# Tuning an antibody against an archaeal RNA-modifying enzyme

The target was 16S rRNA aminocarboxypropyltransferase from Candidatus Bathyarchaeota archaeon.

Target sequence: MKLYIWHLKQCDPSKCTGLKLGRKGFASLIYSRHQIPKGSILLNPLALEVLSPIDRFQAEKGGLLVLDCSWERVEESFHVKIPALNRCLPYLVAANPTNYGKPTKLSSAEAMAAALYILGFYDAARRILSIFKWGPTFLDLNREALDSYSRAQSSVQVLEAQRLFMPERNNRYSESET

Its binding site was largely helical and rich in charge, with acidic Asp140, Glu144 and Asp147 interspersed with basic Arg143 and Arg151. The target's Leu141, Leu164 and Phe165 offered hydrophobic surface, and a loop contributed Tyr100.

The binder was an antibody Fv, numbered here sequentially along each chain.

Starting design: VH: EVQLVESGGGLVQPKGSLKLSCAASGFTFSVLYMNWVRQAPGKGLEWVARIESYGRGYVTYYADSVKDRFTISRDDSQSMLYLQMNNLKTEDTAMYYCVRDFRPYWGQGTSVTVSS VL: DIQMTQSPASLSASVGETVTITCRASGNVRNLVAWFQQKQGKSPQLLVYNANMLKDGVPSRFSGSGSGTQYSLKINSLQPEDFGSYYCQHYYNVPLTFGGGTKLEIK

The two are predicted to dock like this:
């Protein structure tokens, strides 16, 4: 399956995990919207539909694209049509040093690995994470969640599955997280 | 509400057998790994066995102290976890807990006493 | 097999004090560490998972920290209900070993 990193040069290059994936040959770097493969799947946290295993065929055909910058800056870019299917990831927790343990604060490498895992490409997910010291920890932290998402038969089933892994609702706060 | 309710404990003679059960409710049982953990009277906690989810092929693991004597199994259709204990020894005397792997919840335990 | 060495084995403290319990793993457990509280006659209850994530409903005076082989549970402003036994556990690989426990008693 073809993997793409869309790099907008709006983040610190030393902290961009997508650039490292490109430099190591795991993904092709894309710098403008005109380079986006037609029919690819774009991981977009603002998307209405969650990624599920039923997206595997489309990802194999068109490729998987991850944006390697802040989504705050990307919103201005998305007022123009993009020839990709937009999907968000279900609930997962970050392993990268900047956002360790925080929900939905995934690096580009973590986002790509999660998508690969959910689509059933387990070895590919492990390989791209292996170039980061914290990378294997991402799969360990999310072990049962990723296994559950990858066995779902629809986006609705992924949304149902994520509820088990999300924080339980209650009337109490954690005052400390470290 | 997550609940785990163990049963099947009791008094048994050495070299005897006993089967523990755990009824699970309040969560999707089939997608989580399950464990048995025991605590001898006045002692600390000891992991006994684990069974993985259906998505992992129900792979089983055992502590060396119980390997080849105990068998963990599950029935996802009934949300039940089991521990078949054979060739019991006095050192197997403990409270046995059913423990969910993800964000572990513990049952109340079932007491097993191995004594002649 | 990875062993968890928990210290201290017992601890006396007054209400309002801050206490810290530590666990050392004999190998890297990649933050797959949980902390449990066990009150006398009761089953263990989860406090912290994945080294530093507080279970919903646990008071914020509890916090976990650590990485690699060194992990700690901190209890700020100790309350009467916090007395009991505490255990760490790793779940990186089998066997899922526990620390030896810490009995926290009121002074």
């Amino acid at each position: 399956m073809k993997l793409y990193i869309w790099h907008l040069k709006q983040c610190d290059p030393s902290k961009c995990t997508g650039l490292k994936l490109g430099r190591k040959g795991f993904a092709s770097l894309i710098y403008s919207r005109h380079q986006i493969p037609k029919g690819s799947i774009l991981l977009n946290p603002l998307a209405l539909e969650v990624l599920s295993p039923i997206d595997r065929f489309q990802a194999e055909k068109g490729g998987l694209l991850v944006l390697d910058c802040s989504w705050e800056r990307v919103e201005e870019s998305f007022h123009v049509k993009i020839p990709a299917l937009n999907r968000c990831l279900p609930y997962l927790v970050a392993a990268n040093p900047t956002n360790y343990g925080k929900p939905t604060k995934l690096s580009s490498a973590e986002a790509m690995a999660a998508a690969l895992y959910i689509l059933g490409f387990y070895d590919a997910a492990r390989r791209i994470l292996s170039i980061f010291k914290w990378g294997p920890t991402f799969l360990d932290l999310n072990r049962e969640a990723l296994d559950s998402y990858s066995r779902a038969q629809s986006s609705v089933q992924v949304l149902e599955a994520q509820r088990l892994f999300m924080p339980e609702r209650n009337n109490r706060y954690s005052e400390s997280e470290t | 509400e997550v609940q785990l309710v163990e049963s099947g404990g009791g008094l048994v003679q050495p070299k005897g057998s006993l089967k523990l059960s755990c009824a699970a409710s309040g969560f999707t049982f089939s997608v989580l790994y399950m464990n048995w953990v025991r605590q001898a009277p006045g002692k600390g906690l000891e992991w006994v066995a684990r069974i993985e989810s259906y998505g992992r092929g129900y792979v089983t693991y055992y502590a060396d102290s119980v390997k080849d004597r105990f068998t963990i199994s599950r029935d996802d259709s009934q949300s039940m976890l089991y521990l078949q204990m054979n060739n019991l020894k006095t050192e197997d005397t403990a409270m046995y807990y059913c423990v969910r792997d993800f964000r572990p919840y513990w049952g109340q335990g079932t007491s097993v006493t191995v004594s002649s | 097999d990875i062993q968890m060495t928990q210290s201290p084995a017992s601890l006396s403290a007054s209400v309002g004090e801050t206490v810290t319990i530590t666990c050392r793993a004999s190998g890297n457990v990649r933050n797959l560490v949980a902390w449990f509280q066990q009150k006398q006659g009761k089953s263990p209850q989860l406090l912290v998972y994945n080294a530093n994530m507080l279970k919903d409903g646990v008071p914020s005076r509890f916090s976990g920290s650590g990485s690699g082989t060194q992990y700690s549970l901190k209890i700020n402003s100790l309350q009467p209900e916090d007395f009991g036994s505490y255990y760490c556990q790793h779940y990186y690989n089998v066997p899922l070993t526990f620390g030896g426990g810490t009995k926290l008693e009121i002074k």

All structures and changes in binding came from computer prediction, with nothing measured in the lab. Each variant was built on the running best and compared with it.

## 1. Heavy-chain position 102

Tyrosine in place of heavy-chain Phe102 seemed to hurt predicted binding. The phenylalanine, in CDR-H3, had rested against target Phe165, whereas the tyrosine could not be placed reliably. Its hydroxyl may have been awkward to accommodate near hydrophobic surface in this version of the binder. The starting design remained the running best.

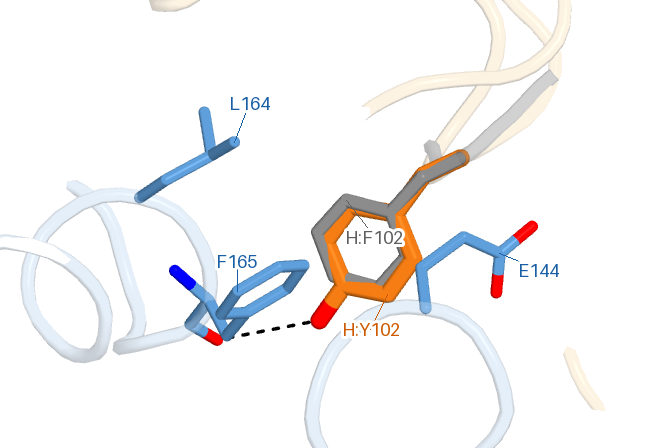
Tyrosine (orange) in place of heavy-chain Phe102 (gray), with target Glu144, Leu164 and Phe165 in blue. These views use one predicted model apiece and draw its polar contacts as dashes; the discussion ignores those that don't recur across predictions.

## 2. Heavy-chain position 54

The variant with glutamate in place of heavy-chain Tyr54 was predicted to bind far worse than the running best. This CDR-H2 tyrosine had only grazed target Arg151. Glutamate might in principle pair with arginine, but no dependable binding geometry emerged. Repulsion from target Asp147, a helical turn from Arg151, was one possible cause. Tyrosine stayed.

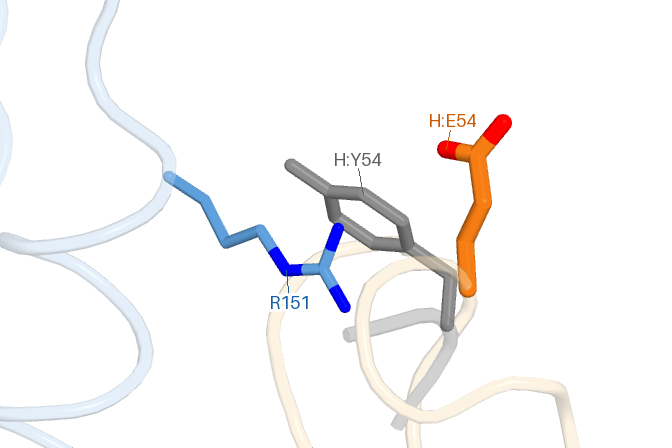
Glutamate in place of heavy-chain Tyr54, overlaid on the earlier design's pose, with target Arg151.

## 3. Heavy-chain position 29

For this binder, leucine in place of heavy-chain Phe29 helped modelled binding. Neither residue made lasting contact with the target from this CDR-H1 position. Elsewhere, heavy-chain Arg56 gained a hydrogen bond to target Tyr117, while heavy-chain Tyr105 lost one to target Glu168. The benefit was presumably indirect, perhaps through the loops settling differently around a smaller side chain. The mutation was carried forward.

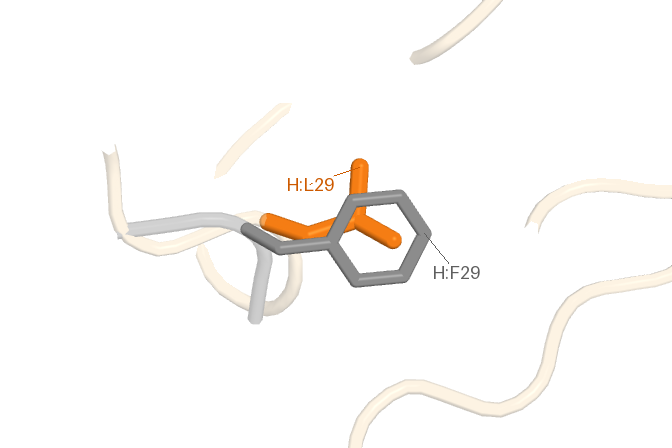
Leucine in place of heavy-chain Phe29, with no target residue near enough to show.

## 4. Light-chain position 91

Binding was computed for serine in place of light-chain Tyr91, and it improved. This CDR-L3 position had no consistent target contact before or after, but light-chain Asn52 now lay against target Tyr100. Removing a bulky ring may have let the light-chain loops adjust. This variant became the running best.

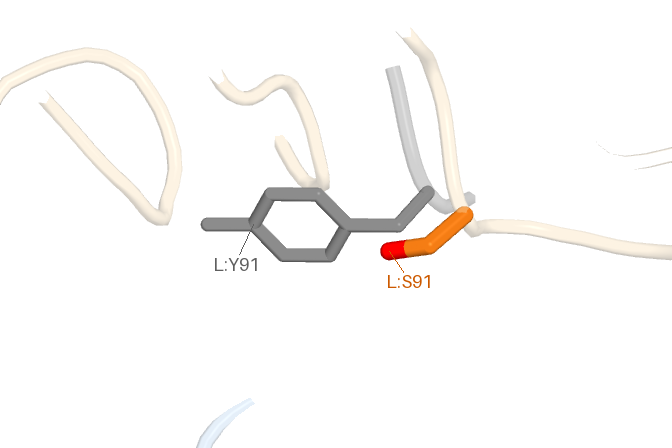
Serine in place of light-chain Tyr91, with the target too distant to be drawn.

## 5. Heavy-chain position 54

Tryptophan in place of heavy-chain Tyr54 appeared to weaken predicted binding. By now the tyrosine leaned on target Arg151, and tryptophan did likewise, so the contacts did not explain the loss. Tyrosine was retained.

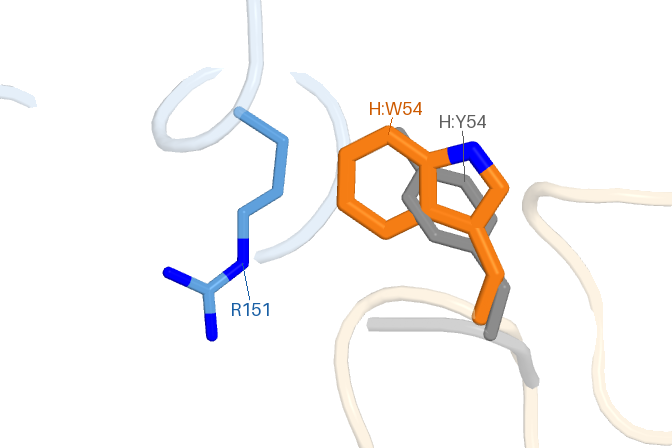
Tryptophan in place of heavy-chain Tyr54, beside target Arg151.

## 6. Heavy-chain position 33

Against the running best, tryptophan in place of heavy-chain Tyr33 was judged far worse in modelled binding. The CDR-H1 tyrosine had packed against target Arg143, but the tryptophan's placement was uncertain. The larger ring may not have fitted against this charged helix, and the mutation was dropped.

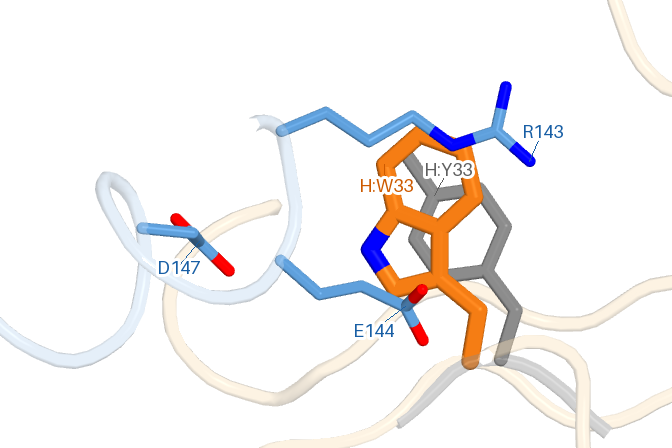
Tryptophan in place of heavy-chain Tyr33, with target Arg143, Glu144 and Asp147.

## 7. Heavy-chain position 55

Alanine in place of heavy-chain Gly55 strengthened this binder's predicted binding. The CDR-H2 glycine had merely brushed target Arg151, whereas alanine sat against target Asp147. A methyl group adds a little packing surface and restricts the backbone, and either effect could have contributed. Alanine joined heavy-chain Leu29 and light-chain Ser91 in the running best.

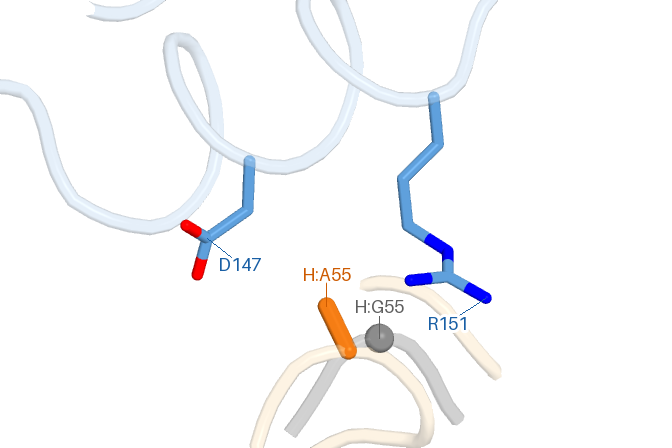
Alanine in place of heavy-chain Gly55, with target Asp147 and Arg151.

## 8. Heavy-chain position 54

Binding was recomputed for glutamate in place of heavy-chain Tyr54 on the updated design, and it fell sharply. Here tyrosine had both packed against target Arg151 and hydrogen-bonded to it, while glutamate again gave no trustworthy pose. Together with the tryptophan result, this suggested that tyrosine's particular ring and hydroxyl suited the position better than opposite charge or extra bulk. The running best stood.

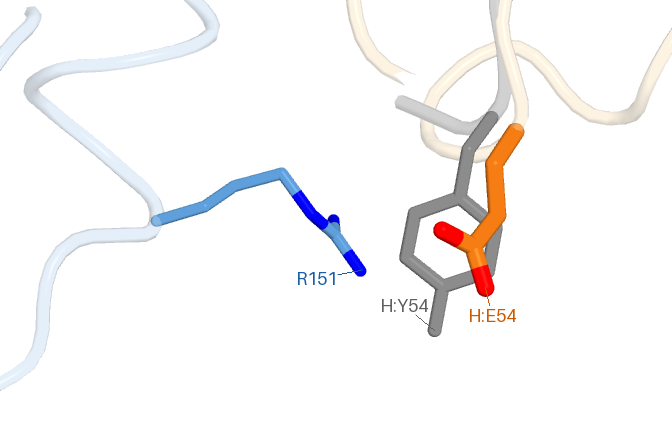
Glutamate in place of heavy-chain Tyr54, superimposed on the earlier design's pose beside target Arg151.

## 9. Heavy-chain position 53

Lysine in place of heavy-chain Ser53 seemed to damage modelled binding severely. The CDR-H2 serine had made glancing contact with target Asp147. Despite that potential charge partner, lysine found no well-defined arrangement, perhaps because a long side chain lacked room. Serine was kept.

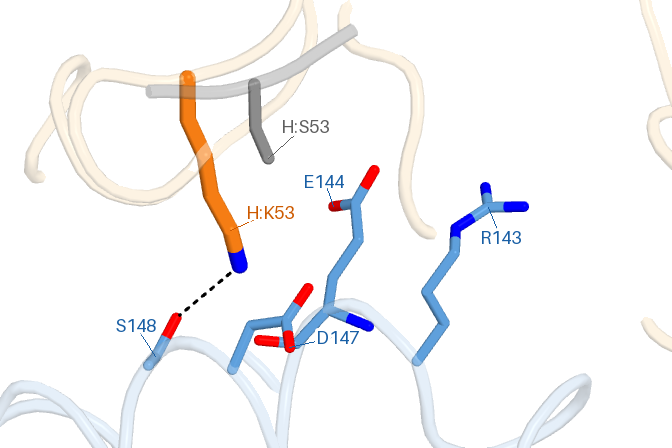
Lysine in place of heavy-chain Ser53, with target Arg143, Glu144, Asp147 and Ser148.

## 10. Heavy-chain position 102

Tyrosine in place of heavy-chain Phe102 was compared with the current running best, and its predicted binding was about equivalent. Tyrosine preserved the packing against target Phe165, hydrogen-bonded to that residue's backbone and reached target Leu164. Heavy-chain Tyr33 also gained packing and a backbone hydrogen bond with target Glu144, and heavy-chain Tyr105 regained its bond to target Glu168.

The added contacts brought no clear advantage, so phenylalanine stayed. Since the same mutation had hurt in variant 1, its effect apparently depended on the surrounding sequence.

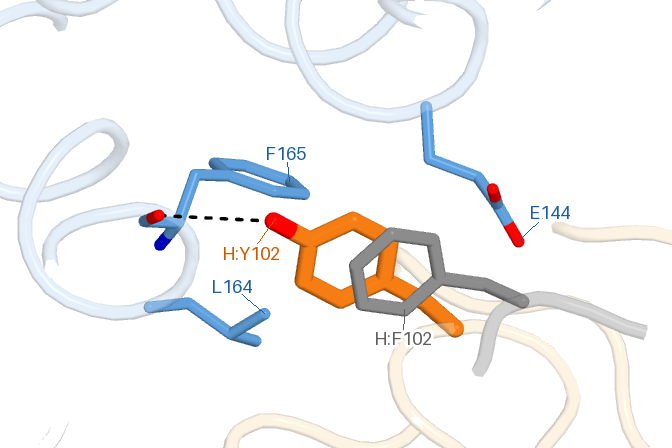
Tyrosine in place of heavy-chain Phe102, shown with target Glu144, Leu164 and Phe165.

## 11. Heavy-chain position 55

For this binder, tyrosine in place of heavy-chain Ala55 greatly hindered computed binding. Alanine had nestled against target Asp147, but tyrosine could not be positioned with confidence. Across glycine, alanine and tyrosine, the likeliest reading was a space that suited a methyl group but could not take a ring. Alanine remained.

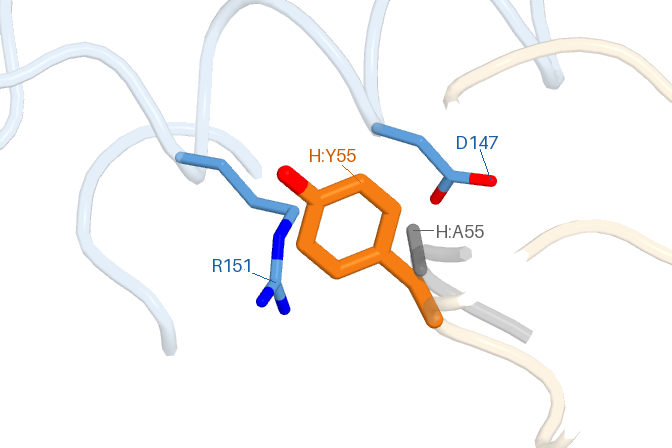
Tyrosine in place of heavy-chain Ala55, laid over the earlier design's pose, with target Asp147 and Arg151.

## 12. Light-chain position 32

Binding was modelled for asparagine in place of light-chain Leu32, and it declined. The CDR-L1 leucine had pressed against target Asp140, which asparagine scarcely reached. Even beside a charged residue, nonpolar packing seemed more useful than added polarity. Leucine was kept.

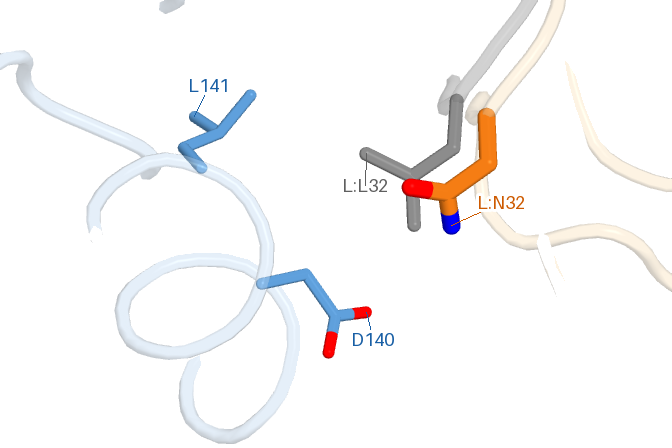
Asparagine in place of light-chain Leu32, with target Asp140 and Leu141.

## 13. Light-chain position 30

Glycine in place of light-chain Arg30 appeared to hurt predicted binding badly. The CDR-L1 arginine had formed a salt bridge with target Asp140, whereas glycine only skimmed target Tyr100 and Thr137. Light-chain Asn52 also lost its packing against target Tyr100, although heavy-chain Tyr33 gained contact with target Glu144. Losing the charge pair was the probable main cost, possibly compounded by a looser loop. The mutation was discarded.

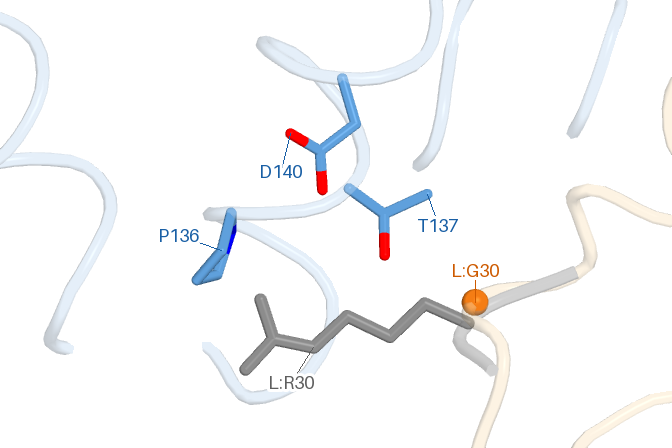
Glycine in place of light-chain Arg30, with target Pro136, Thr137 and Asp140.

## 14. Heavy-chain position 101

The variant with alanine in place of heavy-chain Asp101 roughly matched the running best in computed binding. The CDR-H3 aspartate had formed a salt bridge with target Arg143 but also sat near the like charge of target Glu144. Alanine made no persistent contact.

Heavy-chain Glu52 took over the bridge, heavy-chain Tyr33 shifted from target Arg143 to Glu144, and heavy-chain Val31 met target Ser148. The substitute bridge and reduced repulsion may have offset the loss. The running best kept aspartate.

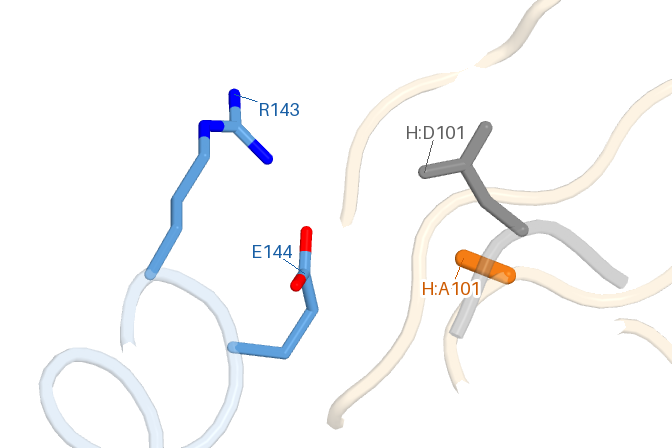
Alanine in place of heavy-chain Asp101, with target Arg143 and Glu144.

## 15. Heavy-chain position 56

Histidine in place of heavy-chain Arg56 strongly hindered predicted binding. From CDR-H2, arginine had hydrogen-bonded to target Tyr117, lain along target Arg143 and formed a salt bridge with target Asp147. Histidine only packed against and hydrogen-bonded to Asp147, and heavy-chain Ala55 lost its packing there. Shorter and mostly uncharged, histidine probably could not span the same partners. Arginine stayed.

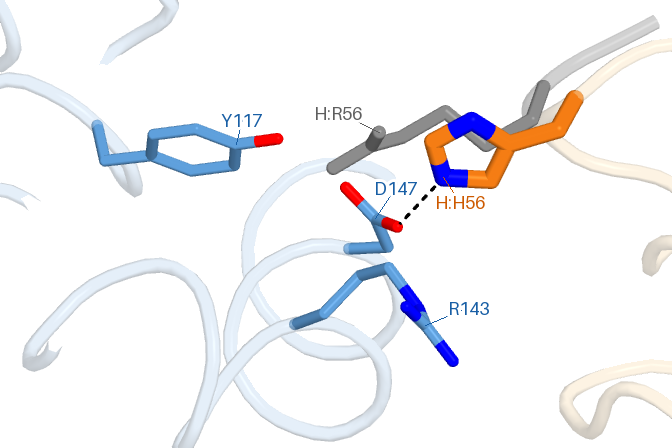
Histidine in place of heavy-chain Arg56, with target Tyr117, Arg143 and Asp147.

## The resulting design and its lessons

The overall best was variant 7, carrying leucine in place of heavy-chain Phe29, alanine in place of heavy-chain Gly55 and serine in place of light-chain Tyr91. It was predicted to bind far better than the starting design, with moderate confidence in the modelled interface.

Final design: VH: EVQLVESGGGLVQPKGSLKLSCAASGFTLSVLYMNWVRQAPGKGLEWVARIESYARGYVTYYADSVKDRFTISRDDSQSMLYLQMNNLKTEDTAMYYCVRDFRPYWGQGTSVTVSS VL: DIQMTQSPASLSASVGETVTITCRASGNVRNLVAWFQQKQGKSPQLLVYNANMLKDGVPSRFSGSGSGTQYSLKINSLQPEDFGSYYCQHSYNVPLTFGGGTKLEIK

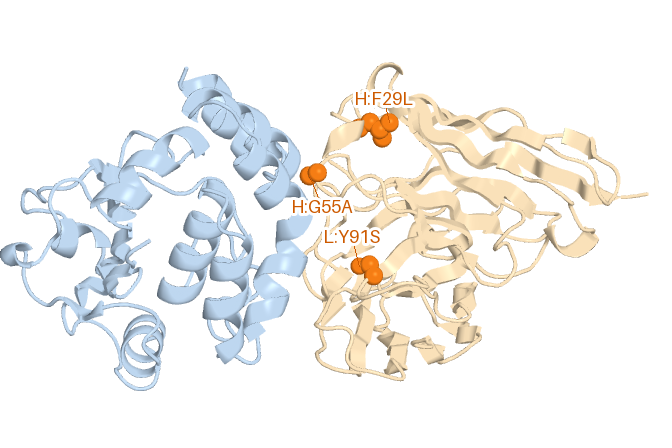
The whole final complex, with the target pale blue, the binder pale orange and the side chains changed from the start as orange spheres.

Against this target, the predictions favored arginines reaching the helix's aspartates: light-chain Arg30 to target Asp140, and heavy-chain Arg56 to target Asp147. They preferred tyrosines at heavy-chain positions 33 and 54, against target Arg143 and Arg151, and nonpolar packing from heavy-chain Ala55 and light-chain Leu32. Heavy-chain Phe102 supplied a ring against target Phe165, where tyrosine was at best equivalent, while the charge of heavy-chain Asp101 appeared dispensable. Away from direct contact, the smaller heavy-chain Leu29 and light-chain Ser91 were favored.

The predictions argued against shortening either arginine, enlarging either tyrosine, putting a ring at heavy-chain position 55, or adding a charge to CDR-H2 merely because an opposite charge lay nearby on the target.